# Side-chain swaps in a nanobody against a bacterial DUF4258 protein

The starting design was a nanobody (VHH) modelled against a largely helical face of a bacterial DUF4258 domain-containing protein. All structures and binding effects described here were computed, not measured.

Target: MPLREIQRLVNHGRYRYSQKVEDFIMDGYFDEDDLEHCILSAQRIYKRERDELGYAIHGMKYVILGRDTHGRPFYTVGKMLRSQHGRLYFFITAHQASRP

Starting binder: QWQLVESGGGLVQAGGSLRLSCTASGFTLSDYANGWYRQTAGNEREWVAFIFRKGTTHYADSVKGRFTISRDNAKNTVYLQMNSLKPEDTAVYYCATKRREKFGREIYWGQGTPVTVSS

In silico complex, binder last:
Amino acid sequence: MPLREIQRLVNHGRYRYSQKVEDFIMDGYFDEDDLEHCILSAQRIYKRERDELGYAIHGMKYVILGRDTHGRPFYTVGKMLRSQHGRLYFFITAHQASRP
Amino acid sequence: QWQLVESGGGLVQAGGSLRLSCTASGFTLSDYANGWYRQTAGNEREWVAFIFRKGTTHYADSVKGRFTISRDNAKNTVYLQMNSLKPEDTAVYYCATKRREKFGREIYWGQGTPVTVSS
Repeated sequence: MPLREIQRLVNHGRYRYSQKVEDFIMDGYFDEDDLEHCILSAQRIYKRERDELGYAIHGMKYVILGRDTHGRPFYTVGKMLRSQHGRLYFFITAHQASRP
Repeated sequence: QWQLVESGGGLVQAGGSLRLSCTASGFTLSDYANGWYRQTAGNEREWVAFIFRKGTTHYADSVKGRFTISRDNAKNTVYLQMNSLKPEDTAVYYCATKRREKFGREIYWGQGTPVTVSS
């Protein structure tokens, strides 16, 4: 199950994130606890999309909805990559998911 | 210099309880997410419980309702209260702190404390 593996990778610190996500974290929109909590609080993968860059394990990107550490809806997009130390989860983007 | 020192492991009968402790030195535990992992022979370490900086907790499904993570900031110590222990809880338990790293996090590990649950 991809969700269980993604949760395992994230919990073991086997993840990295894009410059876009780094910039959001440095600007204070959210932090790494919010990313991890989102993945761990998710019950299912919301959506799967093809990875057009072609580096993703299984060729897929995953949209995962969860909650941030304040309990608010949170949105992530990521993919699994292979590294010389095994699989790695890579966060492409993330943000609070809000409804006006 | 960062150190994590675990204690509280040992031998216990099924149905019993243990309390694991992990005391940090060289840094303030509450500035980071902290938790516990466990490892059985031939397998990778698996997460057990985490407490995030703001106090949000997470538990592996296999331990929910039986294990409780808590943190005492005055003692710079994180605890794992393990109740209703089962033989499948037998493992080496590792304290862990998630350090910030550019573009991610890395885990700083304790040395581990063995727990054996006999039937």

Numbering is sequential along each chain. The binder's CDR2 lay across target Asp33, Glu36 and His37, while CDR3 reached the target's acidic residues and paired with its backbone at Tyr17. The binder's framework met target Arg8, Asn11 and His12.

## The acidic patch and the aromatic contacts

R53G+K98A replaced binder Arg53, salt-bridged to target Asp31 and Asp33, and binder Lys98, bridged to target Glu36. With these swaps, the design ranked far below the start in predicted binding. No reliable pose emerged. Lost charge pairing was a plausible cause, although neither swap was tested alone.

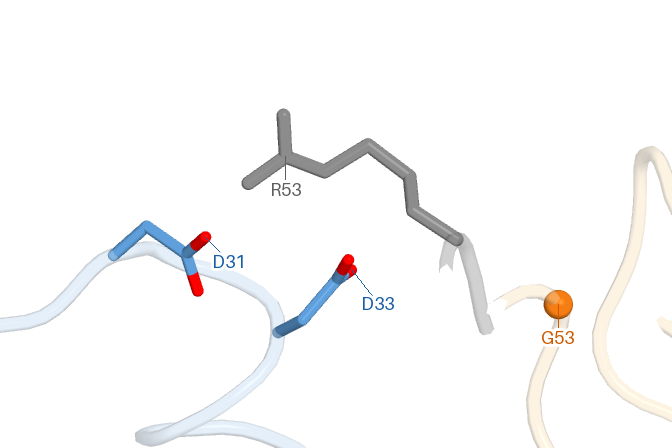
R53G beside target Asp31 and Asp33, with the old side chain gray, the new orange and target residues blue. Each close-up shows one of several predicted models, with close polar atoms joined by dashes; some don't hold up in repeat predictions, and the text doesn't count them.

F103Y added a hydroxyl to binder Phe103, which rested against target Tyr17, Gln19 and Glu22. It appeared neutral for predicted binding. Tyrosine kept those contacts and hydrogen-bonded to Gln19, but binder Glu101 lost its salt bridge to target Arg16, possibly offsetting the gain.

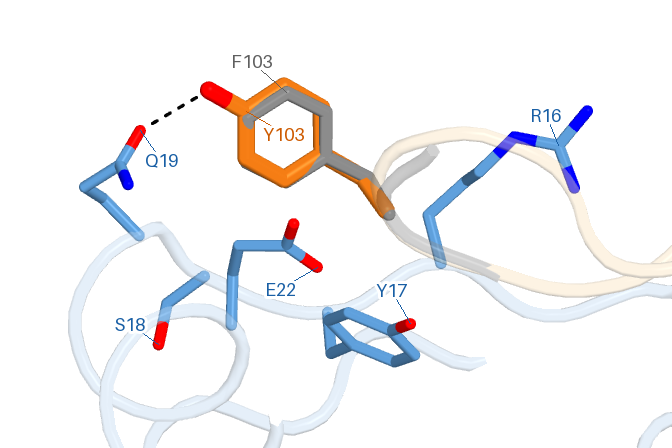
F103Y near target Tyr17, Gln19 and Glu22.

F52Y altered binder Phe52, which lay against target Asp33, Glu36 and His37. The predicted interface was about as good as the starting one. Tyrosine hydrogen-bonded to target His37 and reached Thr69 but left Glu36, apparently an even trade.

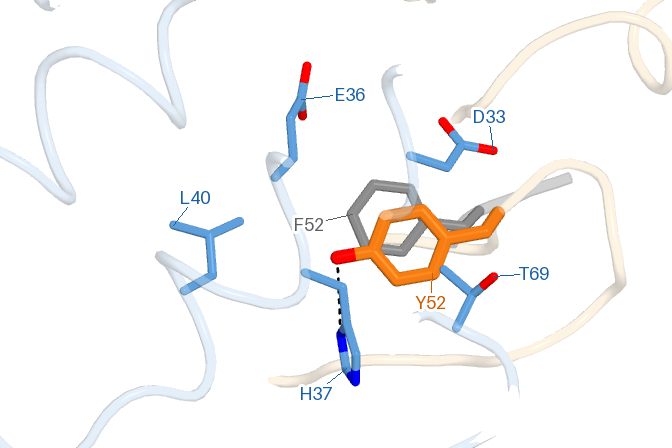
F52Y among target Asp33, Glu36, His37 and Thr69.

F103H put a smaller, polar ring in place of the phenylalanine on target Tyr17, Gln19 and Glu22. Computed engagement of the target was essentially unchanged. Histidine left Gln19, hydrogen-bonded to Glu22 and kept the backbone pairing with Tyr17, suggesting that this site accepted various rings.

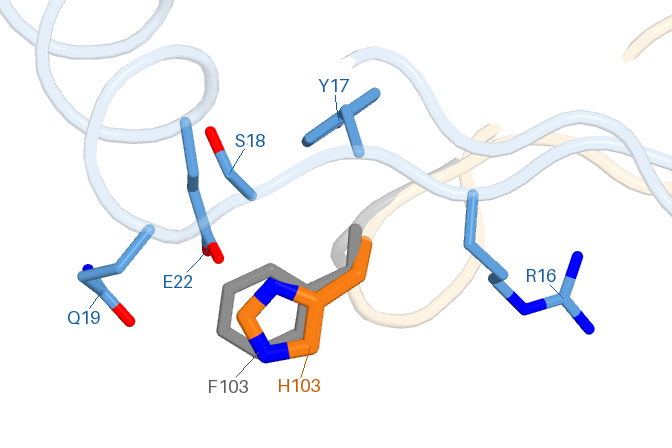
F103H near target Tyr17, Gln19 and Glu22.

R105V removed binder Arg105, which touched target Glu32 and formed salt bridges with Asp33 and Glu36. The variant was predicted to bind more strongly and became the best design so far. Valine settled against target Gly13, Tyr15 and Glu32, and binder Lys98 gained a hydrogen bond to the target's Asn11 backbone. Compact nonpolar packing probably outweighed the salt bridges, which require charged groups to shed water.

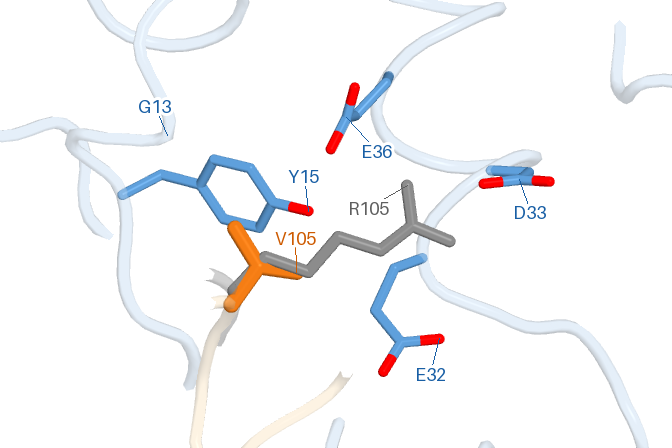
R105V with target Gly13, Tyr15, Glu32, Asp33 and Glu36.

A33L+F103Y enlarged binder Ala33, which only grazed target Asp33, and revisited the ring on target Tyr17, Ser18, Gln19 and Glu22. The pair was expected to leave binding about as it was, and was not kept. Leucine reached target Asp33 and Glu36, while tyrosine hydrogen-bonded to Gln19 but no longer packed against Tyr17 or Ser18. Nonpolar contact with acidic residues may have offered little.

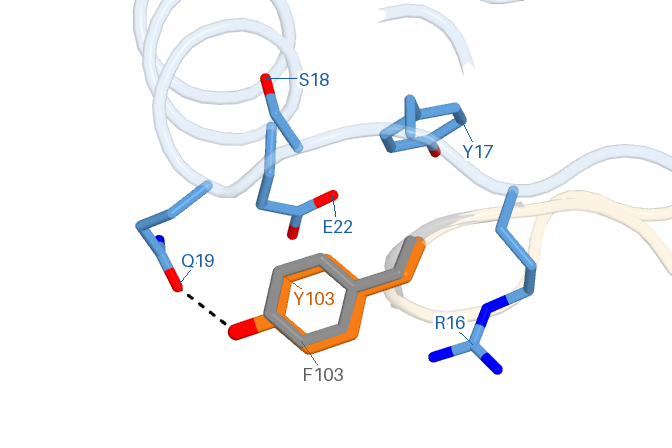
F103Y beside target Tyr17, Ser18, Gln19 and Glu22.

## The surface around target Leu40 and Thr69

T56V+H58L changed binder Thr56, by then only brushing target His37 and Thr69, and binder His58, which hydrogen-bonded to target His37 and touched Leu40 and Ser41. With both swaps, predicted binding ranked above that of the best design so far, and they were carried forward. Valine rested on Thr69, and leucine covered the same residues as histidine without the hydrogen bond. Nonpolar side chains apparently suited this surface, though the credit could not be divided.

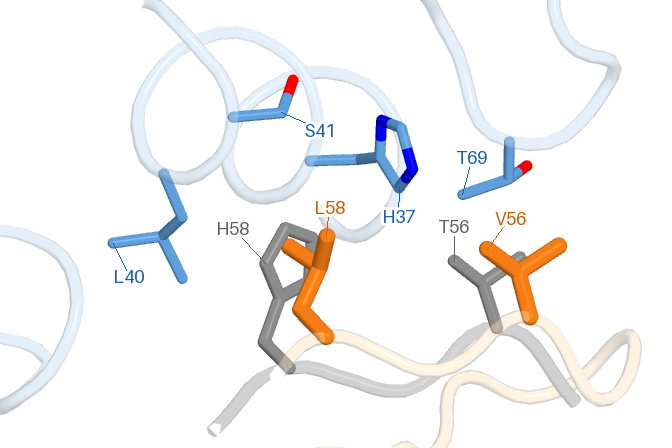
T56V+H58L against target His37, Leu40, Ser41 and Thr69.

## The site at target Gly13 and Tyr15

V105P replaced binder Val105, seated on target Gly13, Tyr15 and Glu32. It amounted to a large predicted loss for binding. Proline kept Gly13 and Tyr15 but lost Glu32, as did binder Arg53. Its ring restricts the backbone and may have distorted CDR3.

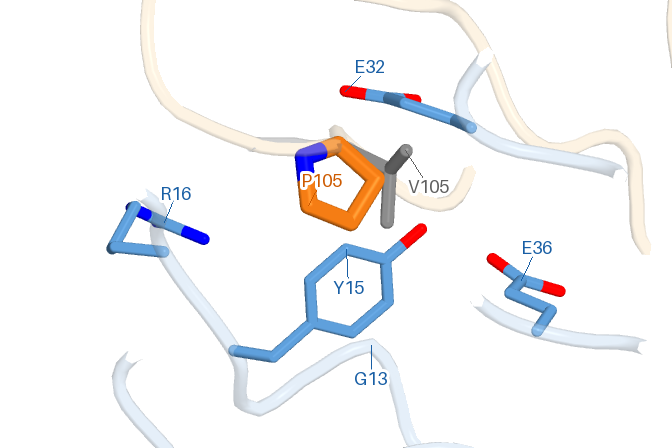
V105P near target Gly13, Tyr15 and Glu32.

V105F placed a bulky ring at the same valine's site. The modelled interface was far worse than that of the best design so far. Phenylalanine spread onto target Asn11, His12 and Glu36, while binder Lys98 lost its hydrogen bond to target Asn11 and its packing against Glu36. The ring probably crowded that lysine, making the extra contacts costly.

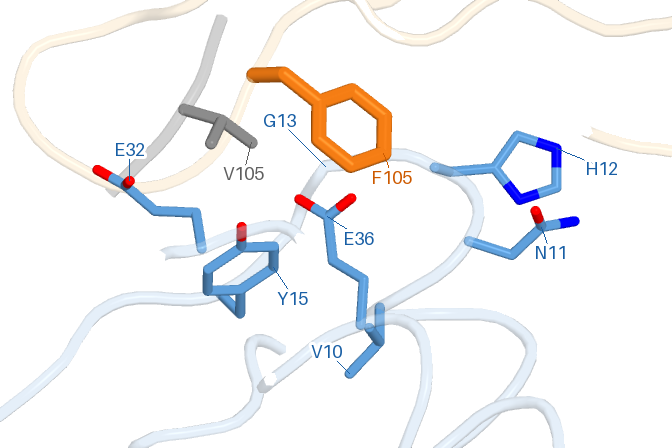
V105F among target Asn11, His12, Gly13, Tyr15 and Glu36.

## The target's His37 helix, His70 loop and Tyr17 strand

F52Y was tried again, with binder Phe52 now touching target Thr69 as well as Asp33, Glu36 and His37. This time computed engagement declined. Tyrosine lost Glu36 without gaining the earlier hydrogen bond to His37, and binder Phe50 came away from target Asn11 and Leu40. The remodelled interface seemed less able to accommodate the hydroxyl.

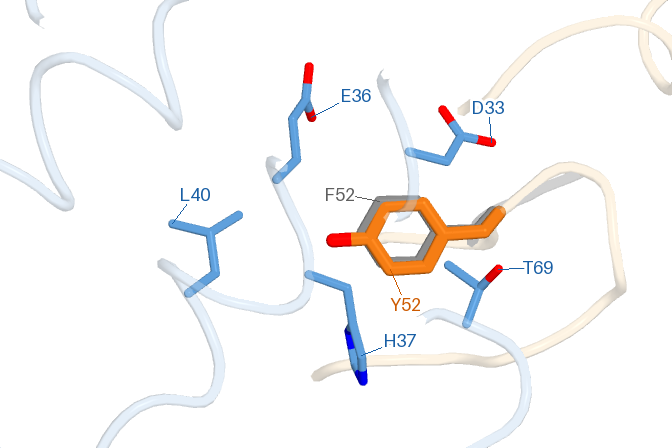
F52Y with target Asp33, Glu36, His37, Leu40 and Thr69.

F52L+L58V shrank that same phenylalanine together with binder Leu58, which covered target His37, Leu40 and Ser41. The variant was predicted to bind far more weakly than the best design so far. It could not be placed with confidence, so underfilled packing along the helix remained only a possible explanation.

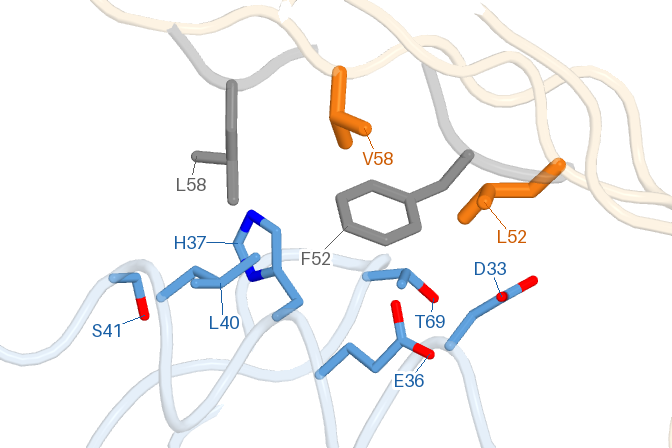
F52L+L58V near target Glu36, His37, Leu40 and Ser41.

K54L+F103Y changed binder Lys54, which touched target His70, and binder Phe103, still on target Tyr17, Ser18, Gln19 and Glu22. The pair was expected to improve binding and was retained. Leucine contacted both Thr69 and His70 of the target, and tyrosine again hydrogen-bonded to Gln19. The earlier neutrality of F103Y pointed toward the leucine's packing, but no design isolated it.

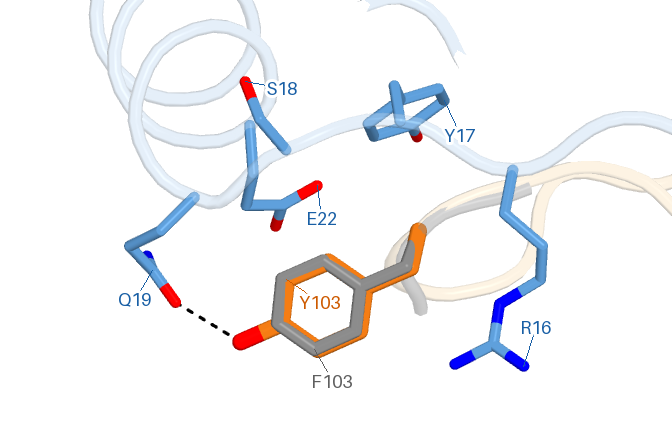
F103Y alongside target Tyr17, Gln19 and Glu22.

F52Y+K98Q altered binder Phe52 and Lys98, both in contact with target Glu36. With these swaps, predicted binding fell far below that of the best design so far. Tyrosine again left Glu36, and glutamine made a hydrogen bond there in place of the salt bridge while losing the target's Asn11 backbone. Removing the charge probably compounded the cost of the tyrosine.

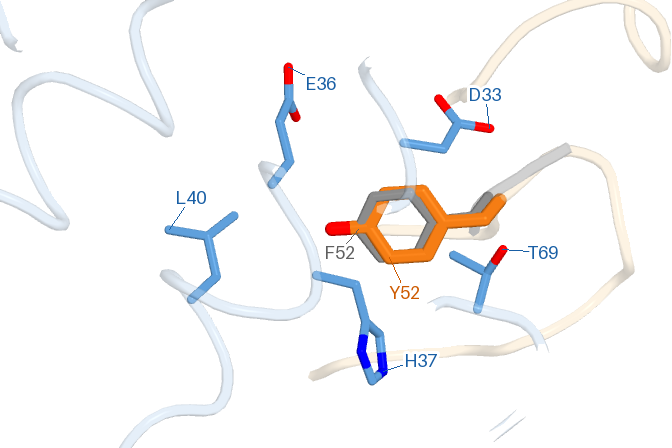
F52Y beside target Asp33, Glu36, His37 and Thr69.

Y103T removed the ring of binder Tyr103 from target Tyr17, Gln19 and Glu22. It registered as a predicted loss for binding. Threonine held no stable contact, not even the backbone pairing with Tyr17. Phenylalanine, tyrosine and histidine had all kept that pairing, so a ring likely helped seat the loop.

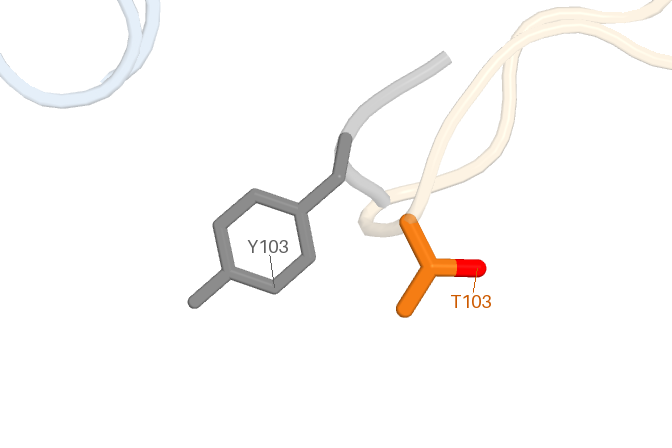
Y103T with the previous binder overlaid on the new pose and no target residue near enough to draw.

## The surface around target Asp33

F52H made the binder's ring on target Asp33, Glu36, His37 and Thr69 smaller and more polar. The predicted interface was far poorer than that of the best design so far. Histidine lost Glu36, and binder Leu54 lost target Thr69 and His70, suggesting that phenylalanine also positioned the neighbouring part of CDR2.

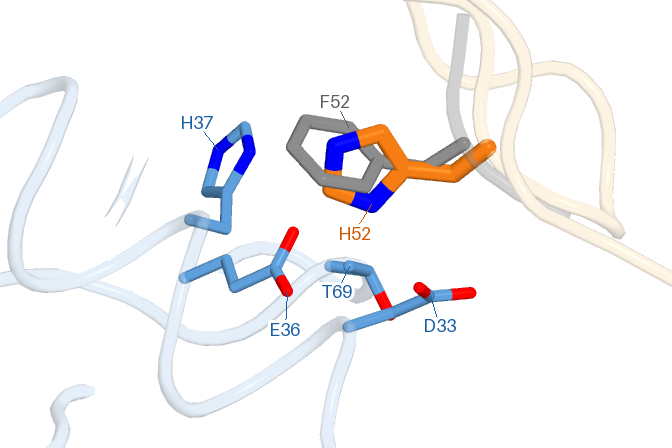
F52H among target Asp33, Glu36, His37 and Thr69.

R53K kept the charge of binder Arg53, which formed salt bridges with target Asp31 and Asp33. Computed engagement improved, and the swap was kept. Lysine preserved both bridges, added another to target Glu32 and packed against Asp33. Its compact charged tip may have fitted the acidic cluster better.

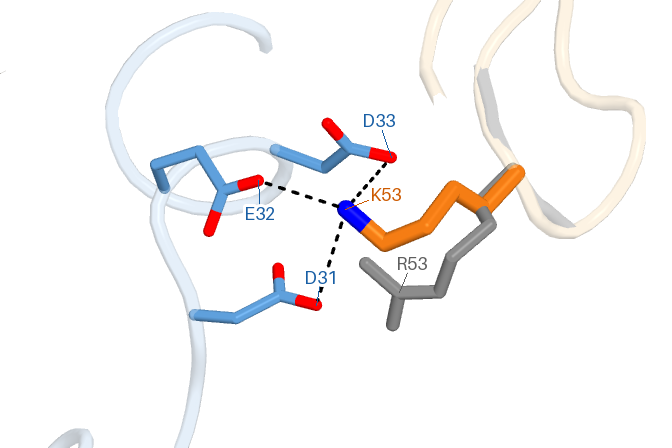
R53K with target Asp31, Glu32 and Asp33.

## The interface as a whole

The best design overall carried R53K+K54L+T56V+H58L+F103Y+R105V. It was predicted to bind far better than the start, with a confidently modelled interface.

Final binder: QWQLVESGGGLVQAGGSLRLSCTASGFTLSDYANGWYRQTAGNEREWVAFIFKLGVTLYADSVKGRFTISRDNAKNTVYLQMNSLKPEDTAVYYCATKRREKYGVEIYWGQGTPVTVSS

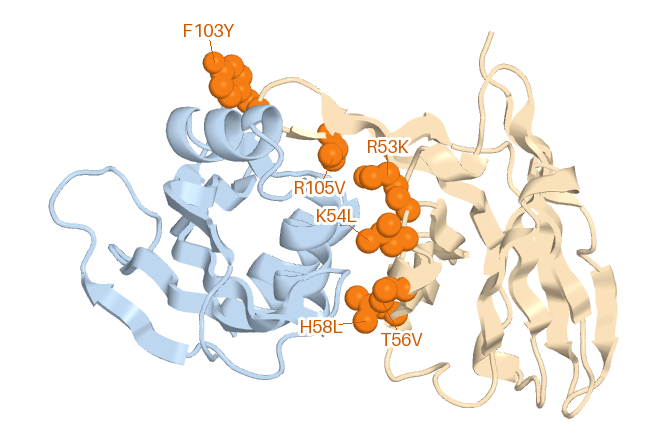
The final complex, with the target pale blue, the binder pale orange and the changed side chains as orange spheres.

The predictions favored positive charge at binder positions 53 and 98, with lysines facing target Asp31 to Asp33 and Glu36. Beside them, phenylalanine was preferred at binder position 52. Aliphatic residues at binder positions 54, 56 and 58 suited the surface around target His37, Leu40, Thr69 and His70, although that evidence came from paired swaps. In CDR3, the predictions favored valine at position 105 and an aromatic ring at 103, where the backbone paired with target Tyr17.

In the binder, they disfavored removing the charges at 53 and 98 together, polar rings at 52 once the surrounding contacts had changed, shrinking 52 and 58 together, threonine at 103, and proline or a bulky ring at 105.